User: The target is a GYD family protein: MSTYVVLANYTDQGIRSVKSSPQRASQTAEMAKGFGCEMKEIYWTLGQYDIVAIVEAPDDQSLAAFGLALGSGGNIRTQALRAFTRDEAGPIFGRLP

The starting binder is a nanobody: EVQLLESGGGLVQPGGSLRLSCAASGFSLSSSPMSWVRQAPGKGPEWVSGIYINPTSKYYADSVQGRFTISRDNSKNTLYLQMNSLRAEDTAVYYCARVFPLLDDDGNLKYRIDSRGQGTLVTVSS

Backbone model:
């Protein structure tokens, strides 16, 4: 399982129903399981992004399929960052002189 | 082209067991959520069991919990339903289905059947 930071903004359509966001987040967490993904954390954020979520997925293709399926409803636009945990980052830094 | 072919149905006595198979072609079972759905004579379809892309994520209707087991063999691209302790009310045509999870306009999770096979008849009778 790999870790991803998912950054999201509401579309114009999505913000019109923003009051349903907690219910939609719960349903999105269940939807993620259908793609082999697991939503670990979700935050509604101030600033450039409306939502930040931590998602685990078995590979990039699974995360991408989940993200595209979620976005196809027209309520949210997402982008993903492949993230390395502290334990994963140690060996990466160890390759540096 | 997506094709699903169910097999393994038949006549069995109450308390008996059957294993249904669903051979898939045109896609990989490892990349799609799958379900078993049944339809008894004169009744609407009833969801029985589902398996997600993560194979440890298996789900069952209350009516079959503890008696039925869904599984898949990715090397054979085949989905299975092991049915134990069969009862007369389990009599139905059983379909395997490829499903696609979506949120509807109200934000509720739905599983749309994308494809299903012709079904296999299970009859539980003395």
């Amino acid at each position: 399982m790999s870790t991803y930071v998912v950054l999201a903004n509401y579309t114009d359509q999505g913000i019109r129903s923003v009051k349903s966001s907690p219910q939609r987040a719960s349903q999105t967490a269940e939807m993620a399981k259908g793609f082999g993904c697991e939503m670990k954390e979700i935050y509604w954020t101030l600033g450039q992004y409306d939502i930040v979520a931590i998602v685990e997925a078995p590979d990039d293709q699974s995360l991408a399929a989940f993200g595209l399926a979620l976005g196809s409803g027209g309520n949210i636009r997402t982008q993903a960052l492949r993230a390395f945990t502290r334990d994963e980052a140690g060996p990466i830094f160890g390759r540096l002189p | 082209e997506v094709q699903l072919l169910e097999s393994g149905g038949g006549l069995v006595q109450p308390g008996g067991s059957l294993r249904l198979s669903c051979a898939a072609s045109g896609f990989s079972l490892s990349s799609s959520p799958m379900s078993w759905v049944r339809q008894a004579p004169g009744k609407g379809p009833e969801w029985v069991s589902g398996i997600y892309i993560n194979p440890t994520s298996k789900y069952y209707a209350d009516s079959v919990q503890g008696r039925f087991t869904i599984s898949r063999d990715n090397s054979k691209n085949t989905l299975y339903l092991q049915m134990n302790s069969l009862r007369a009310e389990d009599t139905a045509v059983y379909y395997c289905a490829r499903v696609f999870p979506l949120l509807d306009d109200d934000g509720n999770l739905k599983y749309r059947i994308d494809s299903r096979g012709q079904g296999t008849l299970v009859t539980v009778s003395s």

Advisor: Every structure and binding outcome here is computed, not measured.

User: Numbering sequentially along each chain, what happens if binder aspartate 105 goes to serine and leucine 109 to alanine?

Advisor: Asp105 makes a backbone hydrogen bond to target Arg24, while Leu109 makes one to target Gln27 and rests against Gln27, Glu30 and Met31. Predicted binding is weaker than for the starting design, which remains the reference. No reliable pose emerges, and this mutant cannot separate the two replacements.

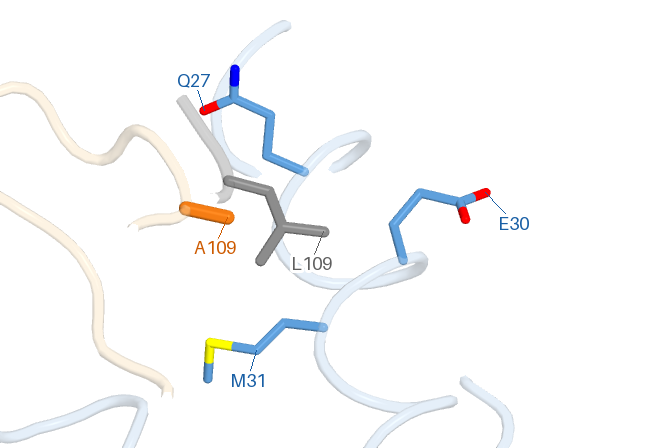
Leucine 109 to alanine is shown with the old side chain gray, the new one orange, and target Gln27, Glu30 and Met31 blue. Dashes in these pictures mark polar contacts in a single prediction; the text follows the consensus of the predictions, so the two can differ.

User: What about leucine 109 to alanine alone?

Advisor: This trims the side chain lying against target Gln27, Glu30 and Met31. Again predicted binding is weaker, with no dependable pose. Alanine is probably too small to cover that stretch of helix.

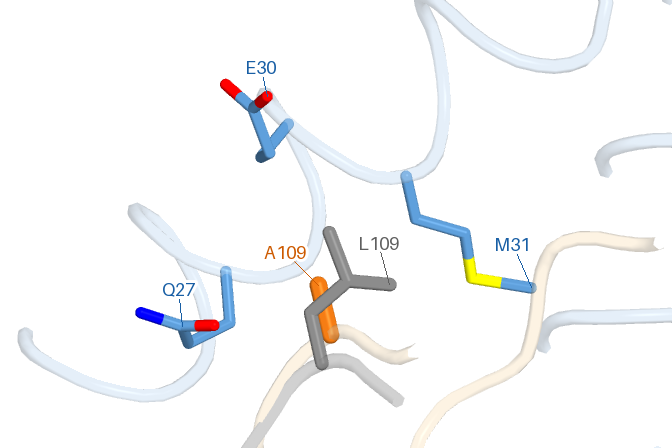
Leucine 109 to alanine appears beside target Gln27, Glu30 and Met31.

User: And binder proline 33 to leucine?

Advisor: Pro33, in CDR1, sits against target Gly34. Predicted binding is stronger, and this mutant becomes the reference. Leu33 only grazes Gly34, but binder Pro101 gains contact with target Met31, so the benefit may come indirectly from how the loops settle.

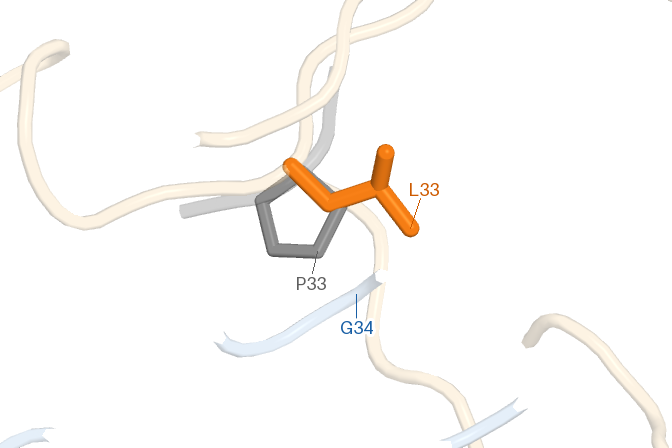
Proline 33 to leucine is drawn with target Gly34.

User: How does binder aspartate 105 to proline fare?

Advisor: Asp105, in CDR3, has the backbone hydrogen bond to target Arg24. The replacement weakens predicted binding. Pro105 bonds through the backbone to target Asn75 instead, and binder Gly107 loses its backbone bond to target Gln23, suggesting a displaced loop.

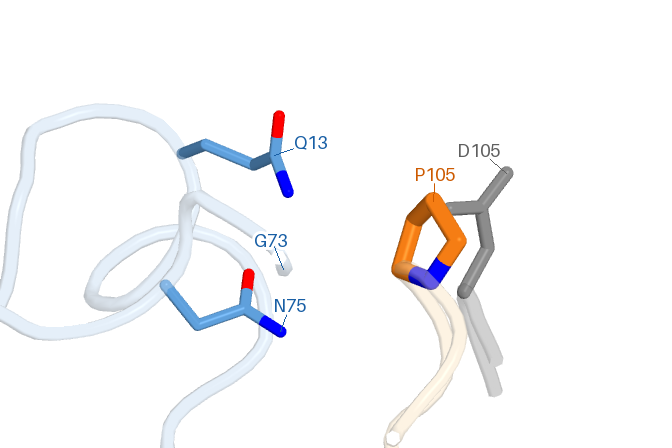
Aspartate 105 to proline is shown with target Gln13, Gly73 and Asn75.

User: What about binder proline 101 to arginine?

Advisor: Pro101, in CDR3, nestles against target Met31 and Phe35. Predicted binding is far weaker, and no trustworthy pose emerges. A long, charged side chain probably suits this hydrophobic patch poorly.

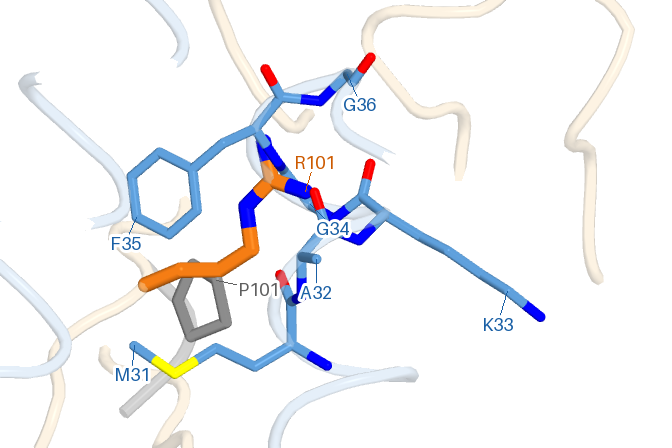
Proline 101 to arginine is overlaid on the earlier design's pose, near target Met31, Gly34 and Phe35.

User: Suppose binder serine 31 goes to tyrosine and isoleucine 53 to proline?

Advisor: Ser31, in CDR1, has no consistent target contact, while Ile53, in CDR2, touches target Phe35 and Gly36. Predicted binding is far stronger, and both replacements join Leu33 in the reference. Tyr31 hydrogen-bonds to target Asp59, and Pro53 covers target Gly34 as well as Phe35 and Gly36. Tyrosine's reach and proline's compact fit at the helix end may both help, but neither is isolated here.

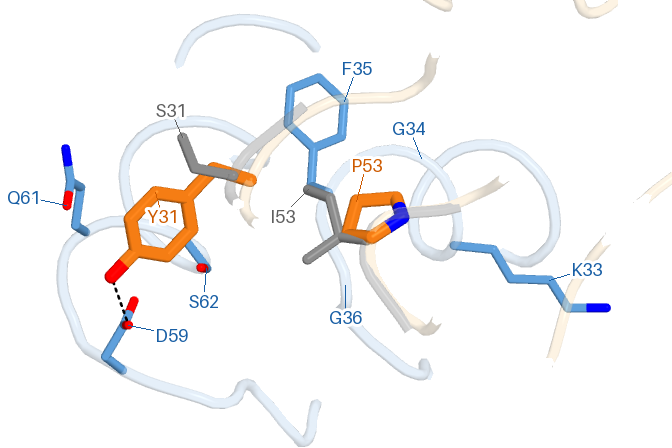
Serine 31 to tyrosine and isoleucine 53 to proline appear with target Gly34, Phe35, Gly36 and Asp59.

User: What of binder proline 101 to valine with aspartate 105 to serine?

Advisor: Pro101 touches target Met31 and Phe35, and Asp105 bonds to target Arg24. The pair makes predicted binding much weaker. Val101 keeps only Met31, and Ser105 takes its backbone bond to target Asn75. Binder Phe100 leaves target Phe35 and Ala69, and binder Gly107 releases target Gln23. Either replacement could be shifting CDR3.

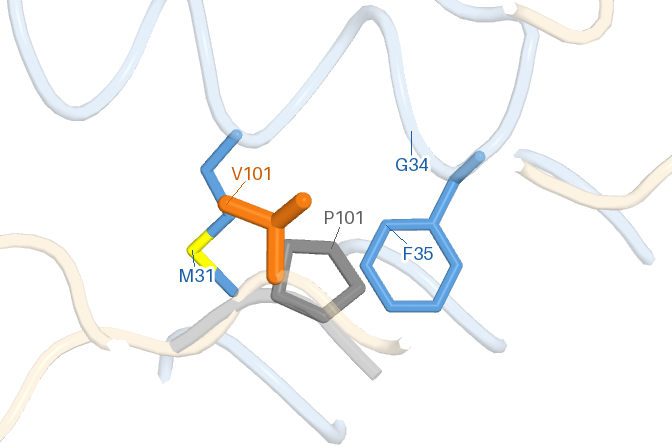
Proline 101 to valine is drawn with target Met31, Gly34 and Phe35.

User: And binder aspartate 104 to tryptophan?

Advisor: Asp104, in CDR3, only brushes target Arg24. Binding is predicted to be far weaker. Trp104 finds no lasting partner, while binder Phe100 loses target Ala69 and binder Gly107 loses its bond to target Gln23. Aspartate may support a loop shape that the bulky ring disturbs.

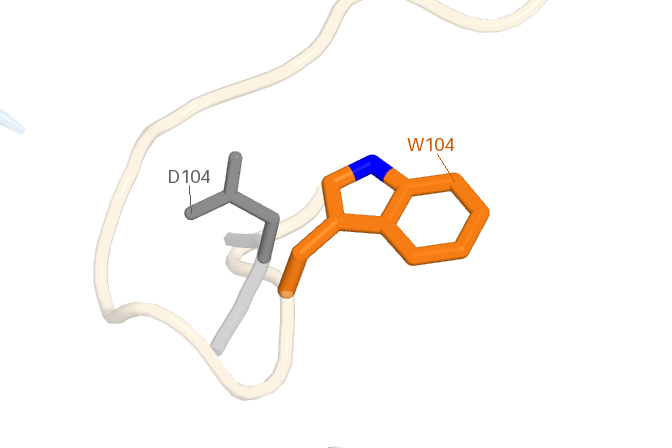
Aspartate 104 to tryptophan is shown with no target residue near enough to draw.

User: What does binder proline 101 to phenylalanine do?

Advisor: It replaces the ring resting on target Met31 and Phe35. Predicted binding comes out much weaker. Phe101 merely skims Met31, binder Phe100 loses target Ala69, and the backbone bonds to target Arg24 and Gln23 disappear. Hydrophobicity alone seems insufficient, so proline's shape and backbone constraint probably matter.

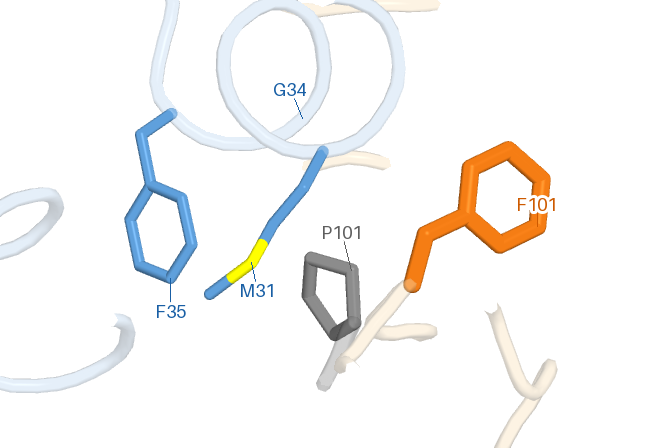
Proline 101 to phenylalanine appears beside target Met31, Gly34 and Phe35.

User: How about binder proline 101 to valine with asparagine 108 to glutamine?

Advisor: Pro101 contacts target Met31 and Phe35, while Asn108, also in CDR3, hydrogen-bonds to target Gln23. This mutant has weaker predicted binding. Val101 retains only Met31, and Gln108 lightly touches target Gln23 and Gln27. Binder Phe100 loses target Phe35 and Ala69, and binder Gly107 its bond to Gln23. The resemblance to the earlier valine mutant points tentatively to position 101.

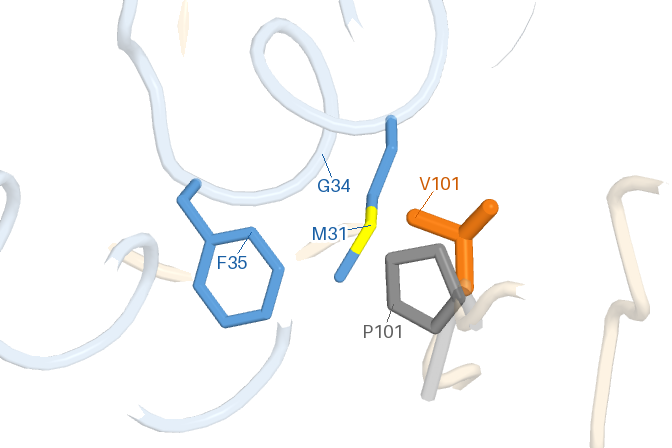
Proline 101 to valine is shown near target Met31, Gly34 and Phe35.

User: And asparagine 108 to glutamine by itself?

Advisor: Asn108 offers its hydrogen bond to target Gln23. Predicted binding is essentially unchanged, and the reference keeps asparagine. Gln108 gives up the bond and just grazes target Gln27. That bond therefore seems dispensable, and valine probably explains the previous loss.

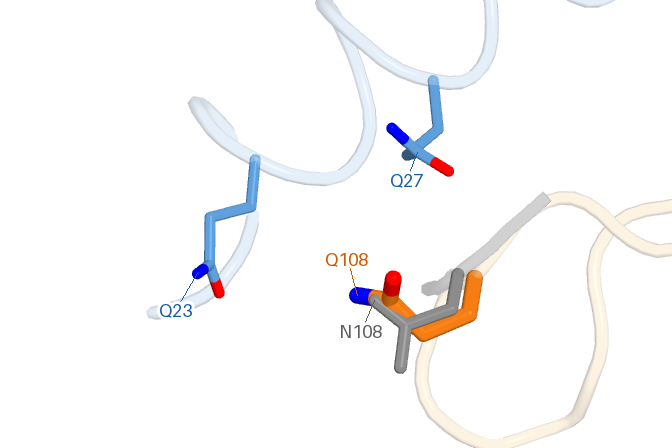
Asparagine 108 to glutamine is drawn with target Gln23 and Gln27.

User: What happens with binder leucine 109 to histidine?

Advisor: Leu109, in CDR3, lies along target Gln27, Glu30 and Met31, with a backbone bond to Gln27. Predicted binding becomes far weaker. His109 keeps these contacts, but binder Pro101 trades target Met31 for Gly34, and binder Gly107 loses its bond to target Gln23. A flat, polar ring may match the methionine less well than leucine does.

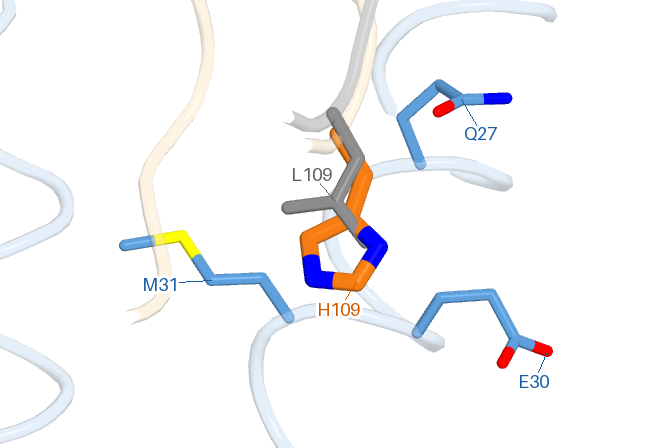
Leucine 109 to histidine appears with target Gln27, Glu30 and Met31.

User: And binder proline 53 to phenylalanine?

Advisor: Pro53 fits against target Gly34, Phe35 and Gly36. The prediction is for much weaker binding. Phe53 keeps Phe35 and Gly36 but loses Gly34, and binder Tyr31 no longer bonds to target Asp59. The larger ring may hold both loops away from their seats.

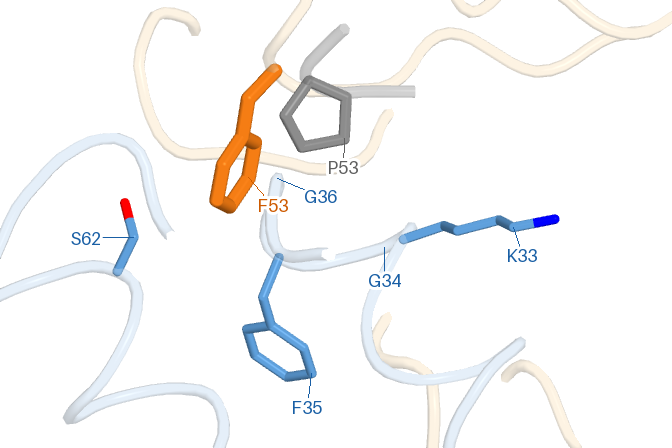
Proline 53 to phenylalanine is shown beside target Gly34, Phe35 and Gly36.

User: What about binder aspartate 106 to glycine with glycine 107 to leucine?

Advisor: In CDR3, Asp106 brushes target Gln23 and Arg24, and Gly107 has a backbone bond to Gln23. Together the replacements weaken predicted binding. Gly106 has no stable contact, and Leu107 leans on Arg24 instead of bonding to Gln23. Binder Asp105 and Asn108 also lose their hydrogen bonds to the target. Moving the flexible glycine probably reshapes the turn, though the individual effects are unresolved.

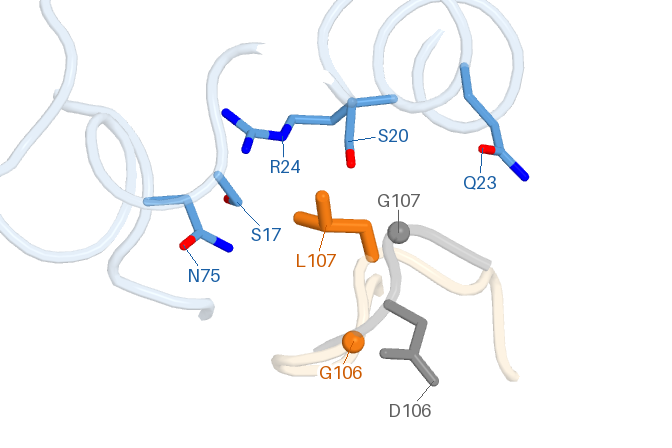
Aspartate 106 to glycine and glycine 107 to leucine appear with target Gln23 and Arg24.

User: How does binder leucine 102 to phenylalanine fare?

Advisor: Leu102, in CDR3, makes only glancing contact with target Met31. Predicted binding is stronger, so Phe102 enters the reference. It touches Met31 just as lightly, and the contacts do not explain the gain.

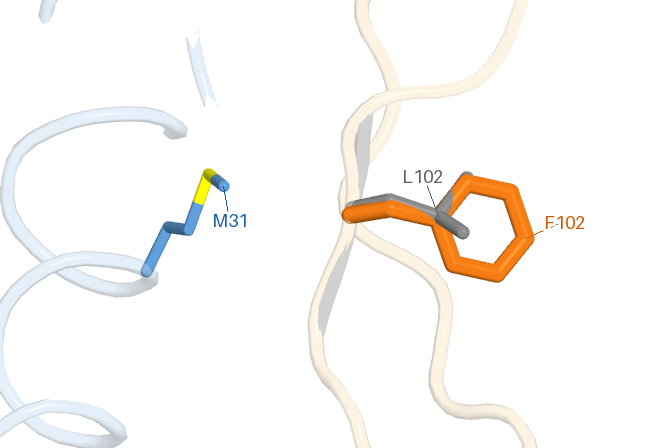
Leucine 102 to phenylalanine is drawn beside target Met31.

User: Suppose binder leucine 103 goes to glycine and aspartate 105 to lysine?

Advisor: Leu103, in CDR3, presses against target Gln27 and Met31, and Asp105 bonds to target Arg24. Much weaker binding is predicted. Gly103 only skims target Met31, Ala69 and Gly73, while Lys105 makes backbone bonds to target Gln13 and Asn75. Binder Tyr52 gains a hydrogen bond to target Glu30 but leaves Gly34, and binder Asn108 releases target Gln23. Lost hydrophobic bulk and a reversed charge near Arg24 could both contribute.

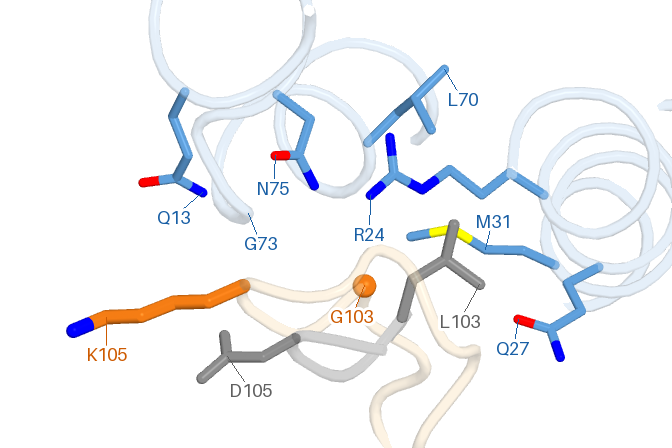
Leucine 103 to glycine and aspartate 105 to lysine are shown with target Gln13, Arg24, Gln27, Met31 and Asn75.

User: And binder tyrosine 52 to glutamine?

Advisor: Tyr52, in CDR2, lies over target Lys33 and Gly34. Predicted binding is far weaker. Gln52 holds only Lys33, probably because it lacks a broad ring to cover the backbone that glycine leaves exposed.

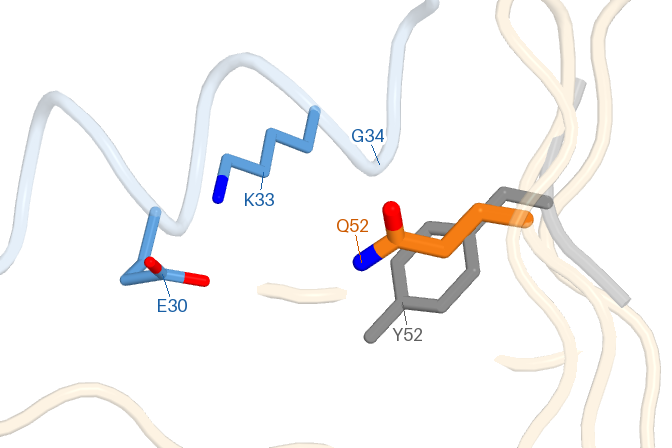
Tyrosine 52 to glutamine appears near target Glu30, Lys33 and Gly34.

User: What does binder leucine 109 to serine do?

Advisor: Leu109 spans target Gln27, Glu30 and Met31. Serine leaves predicted binding much weaker. It keeps the contact and backbone bond with Gln27 but loses Glu30 and Met31, and binder Phe100 loses target Ala69. As with alanine and histidine, leucine's nonpolar bulk seems to be what is missing.

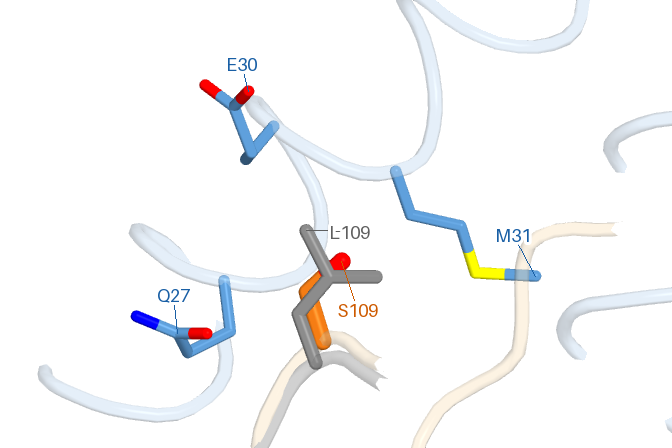
Leucine 109 to serine is drawn with target Gln27, Glu30 and Met31.

User: What about binder proline 101 to valine alone?

Advisor: Pro101 still rests on target Met31 and Phe35. With valine, predicted binding is far weaker. Val101 touches both and adds target Gly34, but binder Phe100 loses target Phe35 and Ala69, and binder Asp105 its bond to target Arg24. This suggests that proline holds its CDR3 neighbours in position.

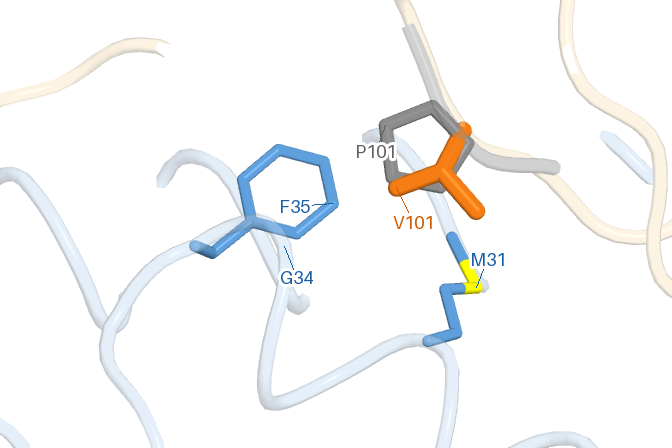
Proline 101 to valine appears with target Met31, Gly34 and Phe35.

User: Which design is best overall?

Advisor: It combines serine 31 to tyrosine, proline 33 to leucine, isoleucine 53 to proline and leucine 102 to phenylalanine. Its predicted binding is far stronger than the starting design's, with moderate confidence in the modelled interface.

Its sequence is: EVQLLESGGGLVQPGGSLRLSCAASGFSLSYSLMSWVRQAPGKGPEWVSGIYPNPTSKYYADSVQGRFTISRDNSKNTLYLQMNSLRAEDTAVYYCARVFPFLDDDGNLKYRIDSRGQGTLVTVSS

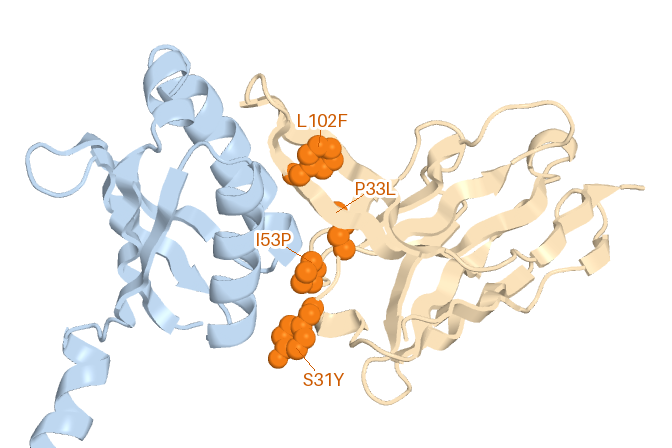
The whole final complex shows the target in pale blue and the binder in pale orange, with side chains that differ from the start as orange spheres.

User: What does this target want from a binder?

Advisor: The predictions favor close, largely nonpolar coverage of the target helix from Gln27 to Phe35. Binder Leu103 and Leu109 cover target Gln27 and Met31, binder Pro101 supplies a rigid ring against target Met31 and Phe35, and binder Phe100 reaches target Phe35 and Ala69.

At the helix end, they favor aromatic Tyr52 and compact Pro53 on the binder, alongside Tyr31 bonding to target Asp59, although that tyrosine's own contribution is not isolated. Binder Leu33 and Phe102 help despite little direct contact.

They also favor preserving the binder's turn from Asp104 to Gly107, with its backbone bond to target Arg24, whereas binder position 108 tolerates glutamine. The binder replacements to avoid are small or polar residues at 109, arginine, phenylalanine or valine at 101, glutamine at 52, proline at 105, and bulky aromatic rings at 53 or 104.